# Side chains at the interface of a minibinder and a TetR/AcrR regulator

A tryptophan, with its broad indole ring, marked the helical binding site on this target, a TetR/AcrR family transcriptional regulator C-terminal domain-containing protein from Pseudomonadota. The binder was a 68-residue minibinder with four helices and a short tail. All structures and binding effects here were computed, not measured.

Target sequence: VYNHFASKDELFTAILWQLFEASQALDIVPYDPARPLRDQLLVFAARKMRLLDDPGFIDLSRVAMAELVHTPERARAMMYKLAEKEEGLTGWIRAAQADGRLREGMPPAEAAQQLQAMLKAFAFWPQITFGQPPLSPAQQQQVMHDCVDMFLA

Starting binder: SELEELARAYLAARSPEEKAEFLRDNPGFRDLLAAGSAEFQDVIEEIREKLVENPDEFFAYFDRVLRI

A model of the two together, with the target as the first chain:
Amino acid sequence: VYNHFASKDELFTAILWQLFEASQALDIVPYDPARPLRDQLLVFAARKMRLLDDPGFIDLSRVAMAELVHTPERARAMMYKLAEKEEGLTGWIRAAQADGRLREGMPPAEAAQQLQAMLKAFAFWPQITFGQPPLSPAQQQQVMHDCVDMFLA
Amino acid sequence: SELEELARAYLAARSPEEKAEFLRDNPGFRDLLAAGSAEFQDVIEEIREKLVENPDEFFAYFDRVLRI
């Protein structure tokens, strides 16, 4: 049995923290009112694509998701804890909306999730659920440009 | 914890080659990851019909919970 680390709870907590820290380390350059929004979002998208292409991130994600399916109450508790910390993209979006350069139809946190969900639909979910190979560098470029363009449209 | 340090180091390794070496040097951690991946695949097989029918609902759940 693979219980050499004391418990499944310890494994899940450790993995979740590392996944969270990796996602938070995707700080984009602080919002710059003098530069095009597209260029700034492409920096974030490129960093996200690198994380999603990382075999370690994929491995840890599988472990975390397997545990979350089996213990939804623990998942809910962790979601509340993580929601207390604002992601850097959320802050960037808030600043761009406050500056009048990005529409305010969606709360910043939801907008941040939307952009990330678009990227994961091409670069994460097909690979982790259906075993598709990682995107090629050319495919990564196309995906991030398309997703940022759709987000800004 | 020791597991947190292992996960951090594994994620921080910059290249596929460095990650492969890390797993060779840490077989207990490698085995835990393999077991979790296998368990995940079992979950995917169990919910295959729902996943094909409503993939967005499944993905949205994990997007909110994991924030990844």
């Amino acid at each position: 049995v693979y219980n050499h680390f004391a418990s499944k709870d310890e494994l899940f907590t450790a993995i979740l923290w590392q996944l969270f820290e990796a996602s938070q380390a995707l700080d984009i350059v602080p919002y710059d009112p003098a530069r095009p929004l597209r260029d700034q979002l492409l920096v974030f998208a490129a960093r996200k694509m690198r994380l999603l292409d990382d075999p370690g991130f994929i491995d840890l994600s599988r472990v975390a998701m397997a545990e979350l399916v089996h213990t939804p109450e623990r998942a809910r508790a962790m979601m509340y804890k993580l929601a207390e910390k604002e992601e850097g993209l959320t802050g960037w979006i808030r600043a761009a909306q406050a500056d009048g350069r990005l529409r305010e139809g969606m709360p910043p946190a939801e907008a941040a999730q939307q952009l990330q969900a678009m990227l994961k639909a091409f670069a994460f979910w097909p690979q982790i659920t259906f075993g598709q190979p990682p995107l090629s560098p050319a495919q990564q470029q196309q995906v991030m440009h398309d997703c940022v363009d759709m987000f800004l449209a | 914890s020791e597991l947190e340090e292992l996960a951090r180091a594994y994620l921080a390794a910059r290249s596929p080659e460095e990650k492969a070496e890390f797993l060779r040097d840490n077989p207990g951690f490698r085995d835990l990851l393999a077991a979790g991946s296998a368990e995940f695949q079992d979950v995917i097989e169990e919910i295959r019909e729902k996943l094909v029918e409503n993939p967005d609902e499944f993905f949205a759940y994990f997007d909110r919970v994991l924030r990844i």

Each design was built on, and compared with, the parent sequence, meaning the best one so far. Substitutions always refer to the binder, and target residues are labelled as such.

## Helices 1 and 3

The first design was Leu3Phe+Asp31Gly. Leu3 had rested on target Phe5 and Leu11, while Asp31 had no stable partner. Relative to the parent sequence, predicted binding deteriorated. Phe3 kept both contacts, but binder Glu4 left target Ala14. Glycine may have loosened helix 3, though the contacts offered no clear explanation.

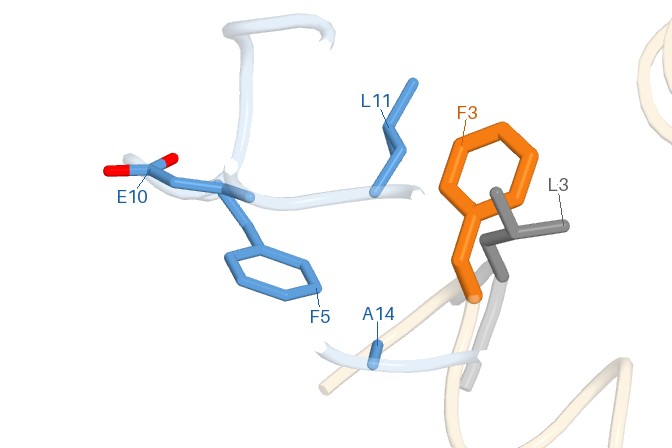
Leu3Phe beside target Phe5 and Leu11, with the old side chain gray, the new one orange and target residues blue. The close-ups each come from a single predicted structure, whose polar contacts are dashed; the discussion ignores those that don't recur across predictions.

In Leu11Ala+Phe29Leu+Arg64Gln, Leu11 had sat against target Gln18, Gly56, Phe57 and Leu60; the other two had only grazed the target. The mutant looked like a long step backward in the predictions. Ala11 scarcely reached its neighbours, so lost hydrophobic packing was the likeliest cause.

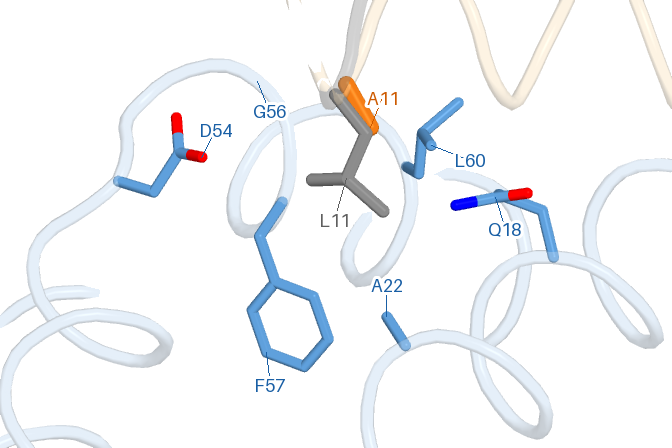
Leu11Ala with target Gln18, Gly56, Phe57 and Leu60.

Leu32Ala+Phe58Leu changed the residues touching target Tyr2, Phe5 and Leu11 (Leu32) and target Trp125 (Phe58). The variant showed poorer predicted binding. Ala32 merely brushed target Leu11 and Leu58 had no lasting contact, so either loss could have been responsible.

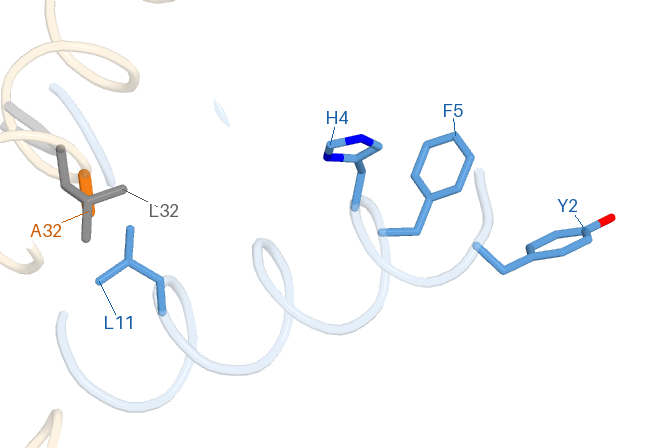
Leu32Ala with target Tyr2, Phe5 and Leu11.

## Helix 4 and the tail

Val65Phe replaced a valine lying against target Leu68. Modelled binding worsened. The ring reached target Arg76 instead, and binder Phe58 lost target Trp125, suggesting that the extra bulk unsettled helix 4.

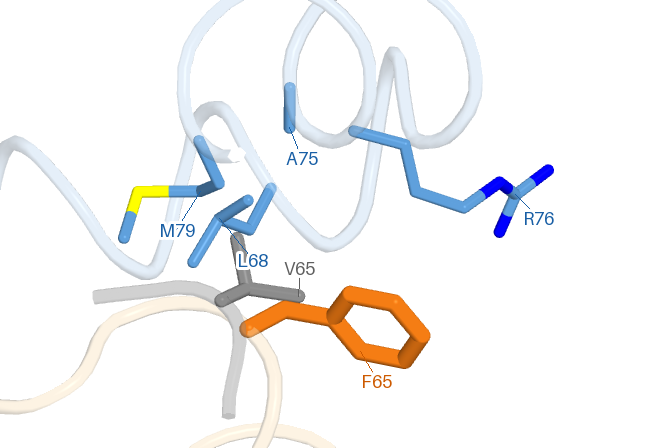
Val65Phe with target Leu68 and Arg76.

Next came Glu4Asp+Asp63Ser+Arg67Lys. Glu4 had touched target Ala14, and Asp63 had formed a salt bridge with target Lys120. Arg67 had paired with target Glu87 and hydrogen-bonded to the backbone of target Leu82 and Lys85. Against the parent sequence, computed binding declined. Asp4 kept its contact, Ser63 made only a hydrogen bond to target Lys120, and Lys67 moved to target Phe20 and Ser23. Losing two salt bridges probably mattered.

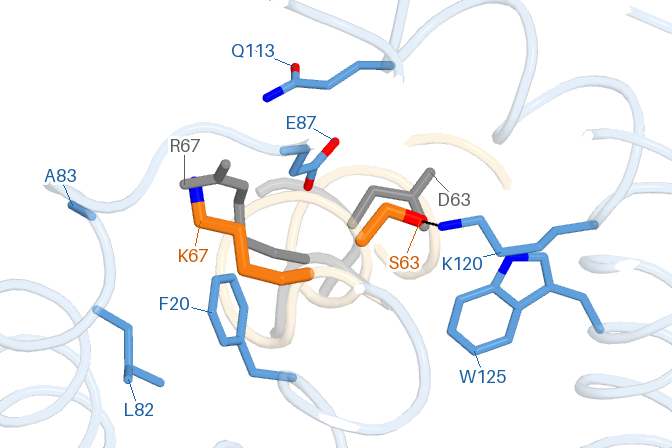
Arg67Lys and Asp63Ser with target Phe20, Leu82, Glu87 and Lys120.

Gln41Glu+Asp63Glu+Ile68Ser altered a marginal glutamine, the partner of target Lys120, and the terminal isoleucine, which had nestled against target Phe57 and Phe124. This looked like a major predicted setback. No reliable pose emerged, so the new contacts were unknown and no single substitution could be blamed.

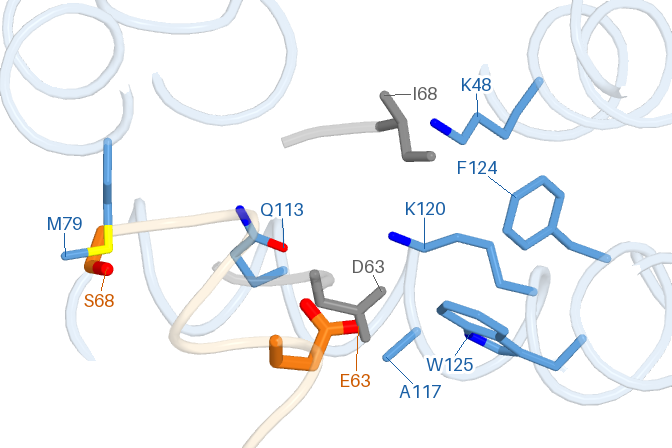
Ile68Ser and Asp63Glu, laid onto the parent's pose, with target Lys48, Lys120 and Phe124.

## The flanks of the interface

In Leu3Ala+Leu33Ile, Leu3 had contacted target Phe5 and Leu11, and Leu33 had skimmed target Asp59, Leu60 and Val63. The variant showed essentially unchanged predicted binding. Ala3 kept both partners and Ile33 settled on target Asp59, so position 3 apparently needed little bulk.

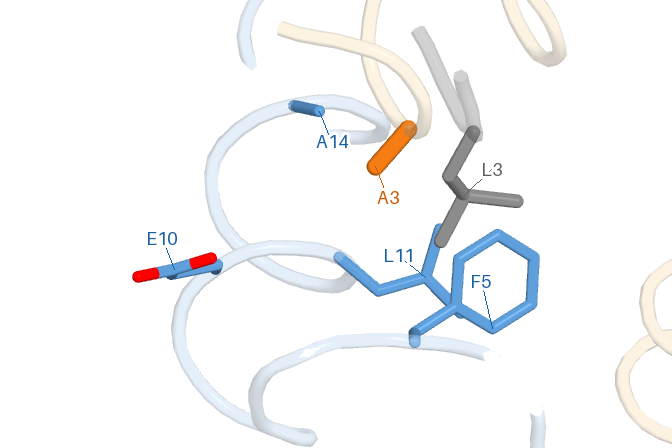
Leu3Ala with target Phe5 and Leu11.

Phe59Tyr added a hydroxyl to a helix 4 ring lying on target Trp125. Predicted binding improved, and this design became the parent sequence. Tyr59 kept that packing and hydrogen-bonded to target Thr129, which binder Phe58 now touched too. The hydroxyl probably suited this polar edge of an aromatic patch.

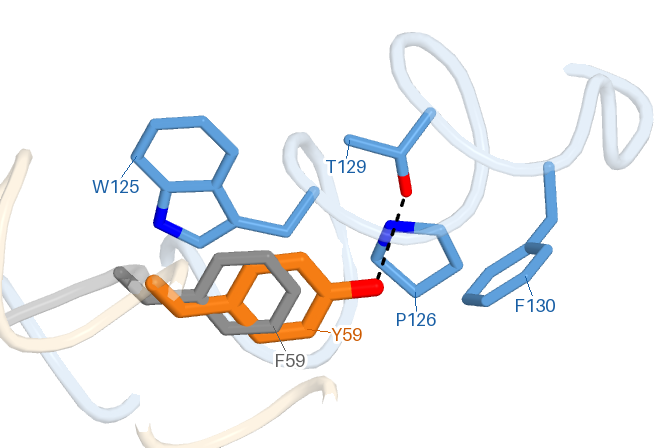
Phe59Tyr with target Trp125 and Thr129.

Leu11Ile+Leu51Ile+Val52Glu followed. Leu11 had touched target Gly56, Phe57 and Leu60, Leu51 had covered target Thr129 and Phe130, and Val52 had grazed the latter. Compared with the parent sequence, modelled binding deteriorated. Ile11 touched only target Gln18 and Leu60, positions 51 and 52 only target Phe130, and binder Tyr59 lost its hydrogen bond. Either patch may have fitted less well.

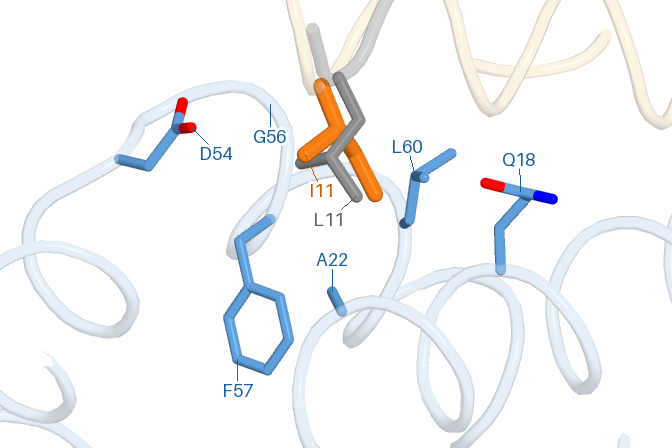
Leu11Ile with target Gln18, Gly56, Phe57 and Leu60.

In Lys19Gln+Phe40Ile+Arg67Met, Lys19 of helix 2 had been salt-bridged to target Asp54, and Phe40 had lain on target Arg62, Met65 and Ile128. Arg67 made only glancing contacts in this parent. The predictions pointed to a large step backward. Gln19 offered just a hydrogen bond, Ile40 traded target Ile128 for Ala66, and Met67 touched target Met79 and Ala83. Removing two positive charges and a ring could each have contributed.

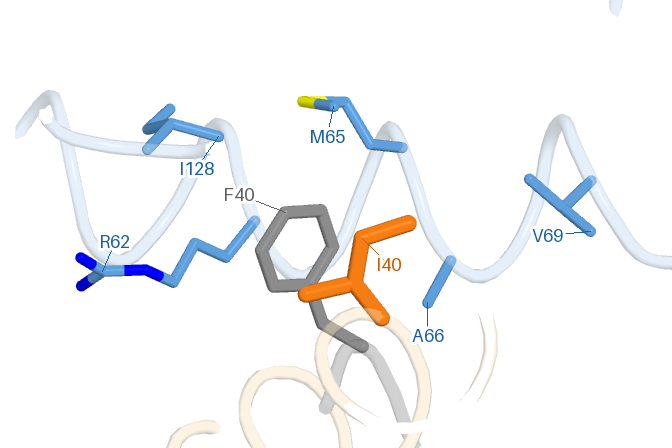
Phe40Ile with target Arg62, Met65, Ala66 and Ile128.

Leu11Ile+Asp31Pro again changed the leucine on target Gly56, Phe57 and Leu60, along with the partnerless aspartate. The variant showed much poorer predicted binding. Ile11 retained only target Leu60, and binder Arg14 replaced Lys19 in pairing with target Asp54. Isoleucine's branching near the backbone may have fitted badly, and proline may have distorted helix 3.

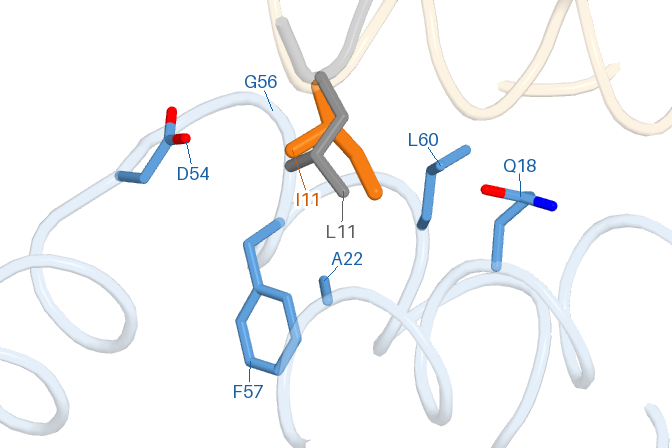
Leu11Ile with target Gly56, Phe57 and Leu60.

## Around target Asp54 and Gln18

Lys19Arg+Ser37Leu changed the partner of target Asp54 and a serine that had hardly reached target Arg62 and Val63. Computed binding improved, and both substitutions entered the parent sequence. Arg19 preserved the salt bridge, while Leu37 packed against target Asp59, Arg62 and Val63. Filling that space was a plausible benefit, although neither change was tested alone.

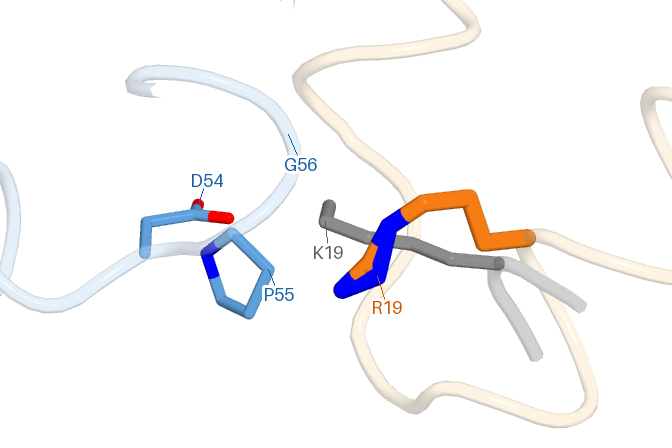
Lys19Arg with target Asp54, Pro55 and Gly56.

In Glu4Met+Ala7Val+Gln41Asp, Glu4 had touched target Ala14, Ala7 had touched target Gln18, and Gln41 had no steady partner. Relative to the parent sequence, predicted binding strengthened, and all three were carried forward. Met4 spread over target Ala14, Trp17 and Gln18, and Val7 over target Ala14, Ile15 and Gln18; Asp41 stayed free. Broader nonpolar coverage probably outweighed the lost salt bridge between binder Arg8 and target Glu21.

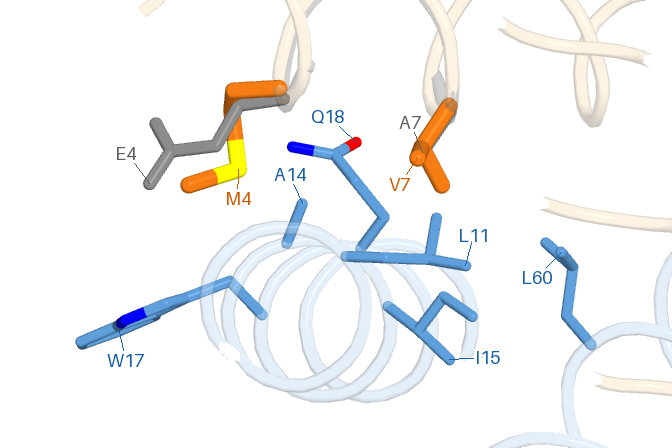
Ala7Val and Glu4Met with target Ala14, Ile15, Trp17 and Gln18.

## Helices 3 and 4 along the target

Gly36Ile+Ile44Leu replaced a glycine close to target Val63 and Ala66 and an isoleucine on target Thr129. The mutant looked far weaker in the predictions. Leu44 kept its partner and Ile36 pressed on target Lys8, Leu11 and Val63, while binder Leu32 and Arg67 lost contacts. Position 36 may have lacked room for a large side chain.

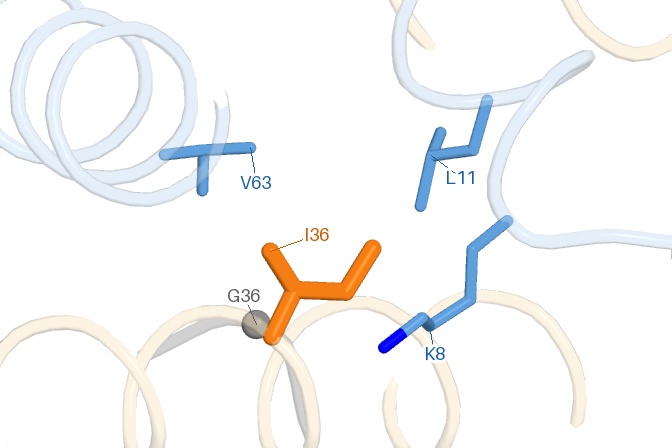
Gly36Ile with target Lys8, Leu11 and Val63.

Phe62Leu removed a ring spanning target Met65, Leu68 and Trp125. The variant showed poorer modelled binding. Leu62 reached only the tryptophan, which binder Phe58 no longer touched. Leucine was apparently too small to bridge the patch.

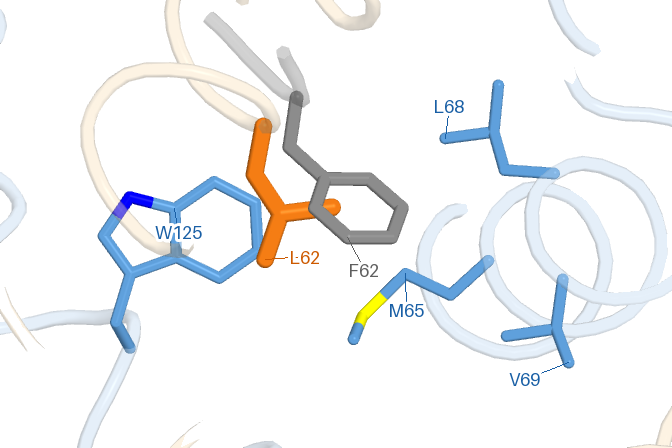
Phe62Leu with target Met65, Leu68 and Trp125.

Leu11Gln+Phe62Leu+Leu66Ser changed that same ring, the leucine on target Gln18, Phe57 and Leu60, and another on target Leu68. Predicted binding worsened sharply. Gln11 kept its neighbours and hydrogen-bonded to target Gln18, but Leu62 again held only target Trp125, Ser66 made faint contacts, and binder Arg19 lost its salt bridge. One new hydrogen bond seemingly could not offset these losses.

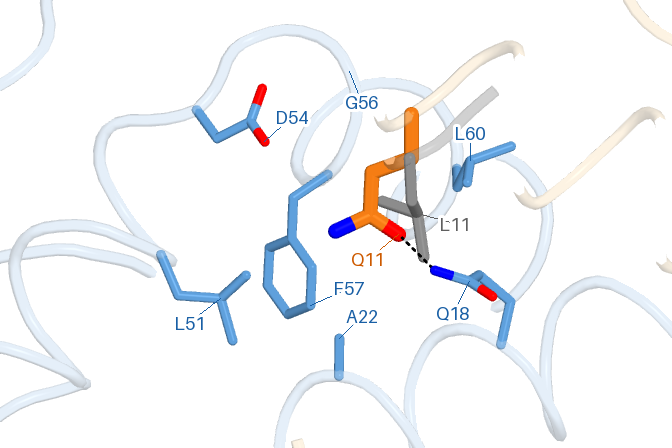
Leu11Gln with target Gln18, Phe57 and Leu60.

Leu33Ile, now alone, altered a residue at the fringe of target Leu11, Leu60 and Val63. Against the parent sequence, computed binding stayed about level. Ile33 brushed the same three residues, suggesting a peripheral position that accepted either isomer.

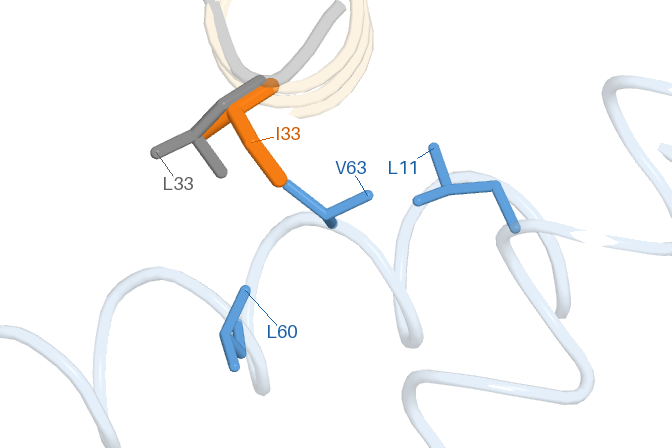
Leu33Ile with target Leu11, Leu60 and Val63.

In Leu32Val+Val65Phe+Ile68Ser, Leu32 had touched target Ser7, Val65 target Leu68, and Ile68 target Leu19, Phe57 and Phe124. The mutant looked like a large predicted step backward. Val32 shifted to target Leu11, and Phe65 touched target Leu68, Ala75 and Met79. Of the isoleucine's three packing partners, Ser68 kept only target Phe57. An underfilled pocket probably added to the cost of Val65Phe.

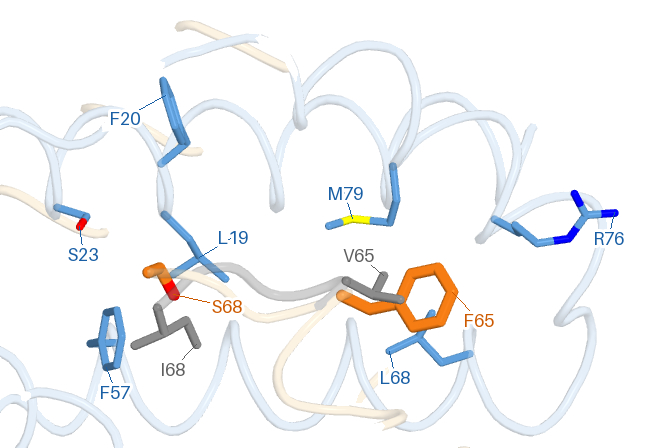
Ile68Ser and Val65Phe with target Leu19, Phe57, Leu68 and Met79.

Leu66Ser, by itself, replaced the leucine resting on target Leu68. The variant showed far poorer predicted binding. Ser66 had no stable contact, the pose shifted, and binder Ile47 left target Met65 and Val69. The leucine had probably helped to seat the whole binder.

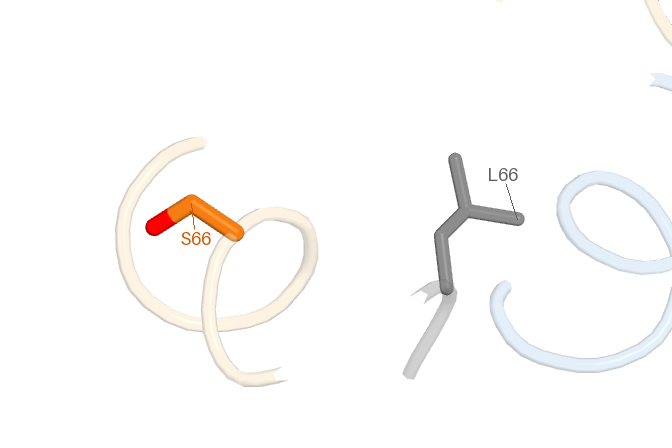
Leu66Ser, with the old binder laid onto the new pose and no target residue near enough to draw.

## The interface as a whole

The best design carried Glu4Met+Ala7Val+Lys19Arg+Ser37Leu+Gln41Asp+Phe59Tyr. It was predicted to bind far better than the starting sequence, with a confidently modelled interface.

Final binder: SELMELVRAYLAARSPEERAEFLRDNPGFRDLLAAGLAEFDDVIEEIREKLVENPDEFYAYFDRVLRI

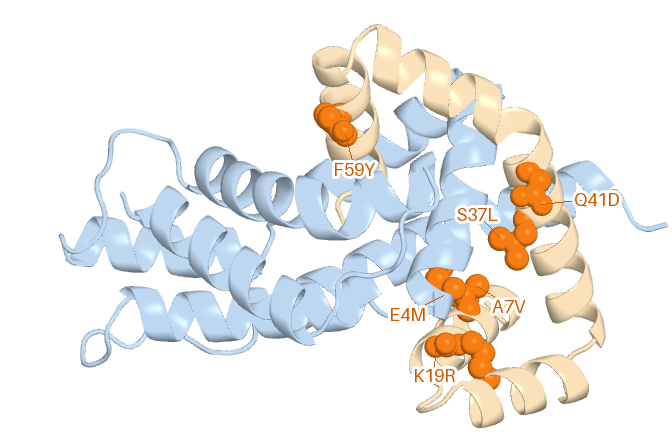
The final complex, with the target pale blue, the binder pale orange and side chains that differ from the start as orange spheres.

The predictions favored a hydrophobic helix 4 against target Met65, Leu68 and Trp125. Single substitutions gave the clearest evidence: tyrosine at binder position 59, phenylalanine at 62, compact valine at 65 and leucine at 66. Tyr59's hydrogen bond was not evident in the final model, so that explanation remained tentative.

Combined substitutions suggested the rest. The models favored nonpolar binder residues at 4 and 7 along target Ala14 to Gln18, leucine at 11 and 37, aromatic rings at 40 and 58, and isoleucine at 68 beside target Phe57 and Phe124. They also favored complementary charges, with binder Arg19, Asp63 and Arg67 facing target Asp54, Lys120 and Glu87, respectively. Alanine at 3 and isoleucine at 33 were tolerated.

The predictions argued against shrinking the hydrophobic anchors or making them polar, adding bulk at 36 or 65, giving up the salt bridges, and placing glycine or proline at 31 in helix 3.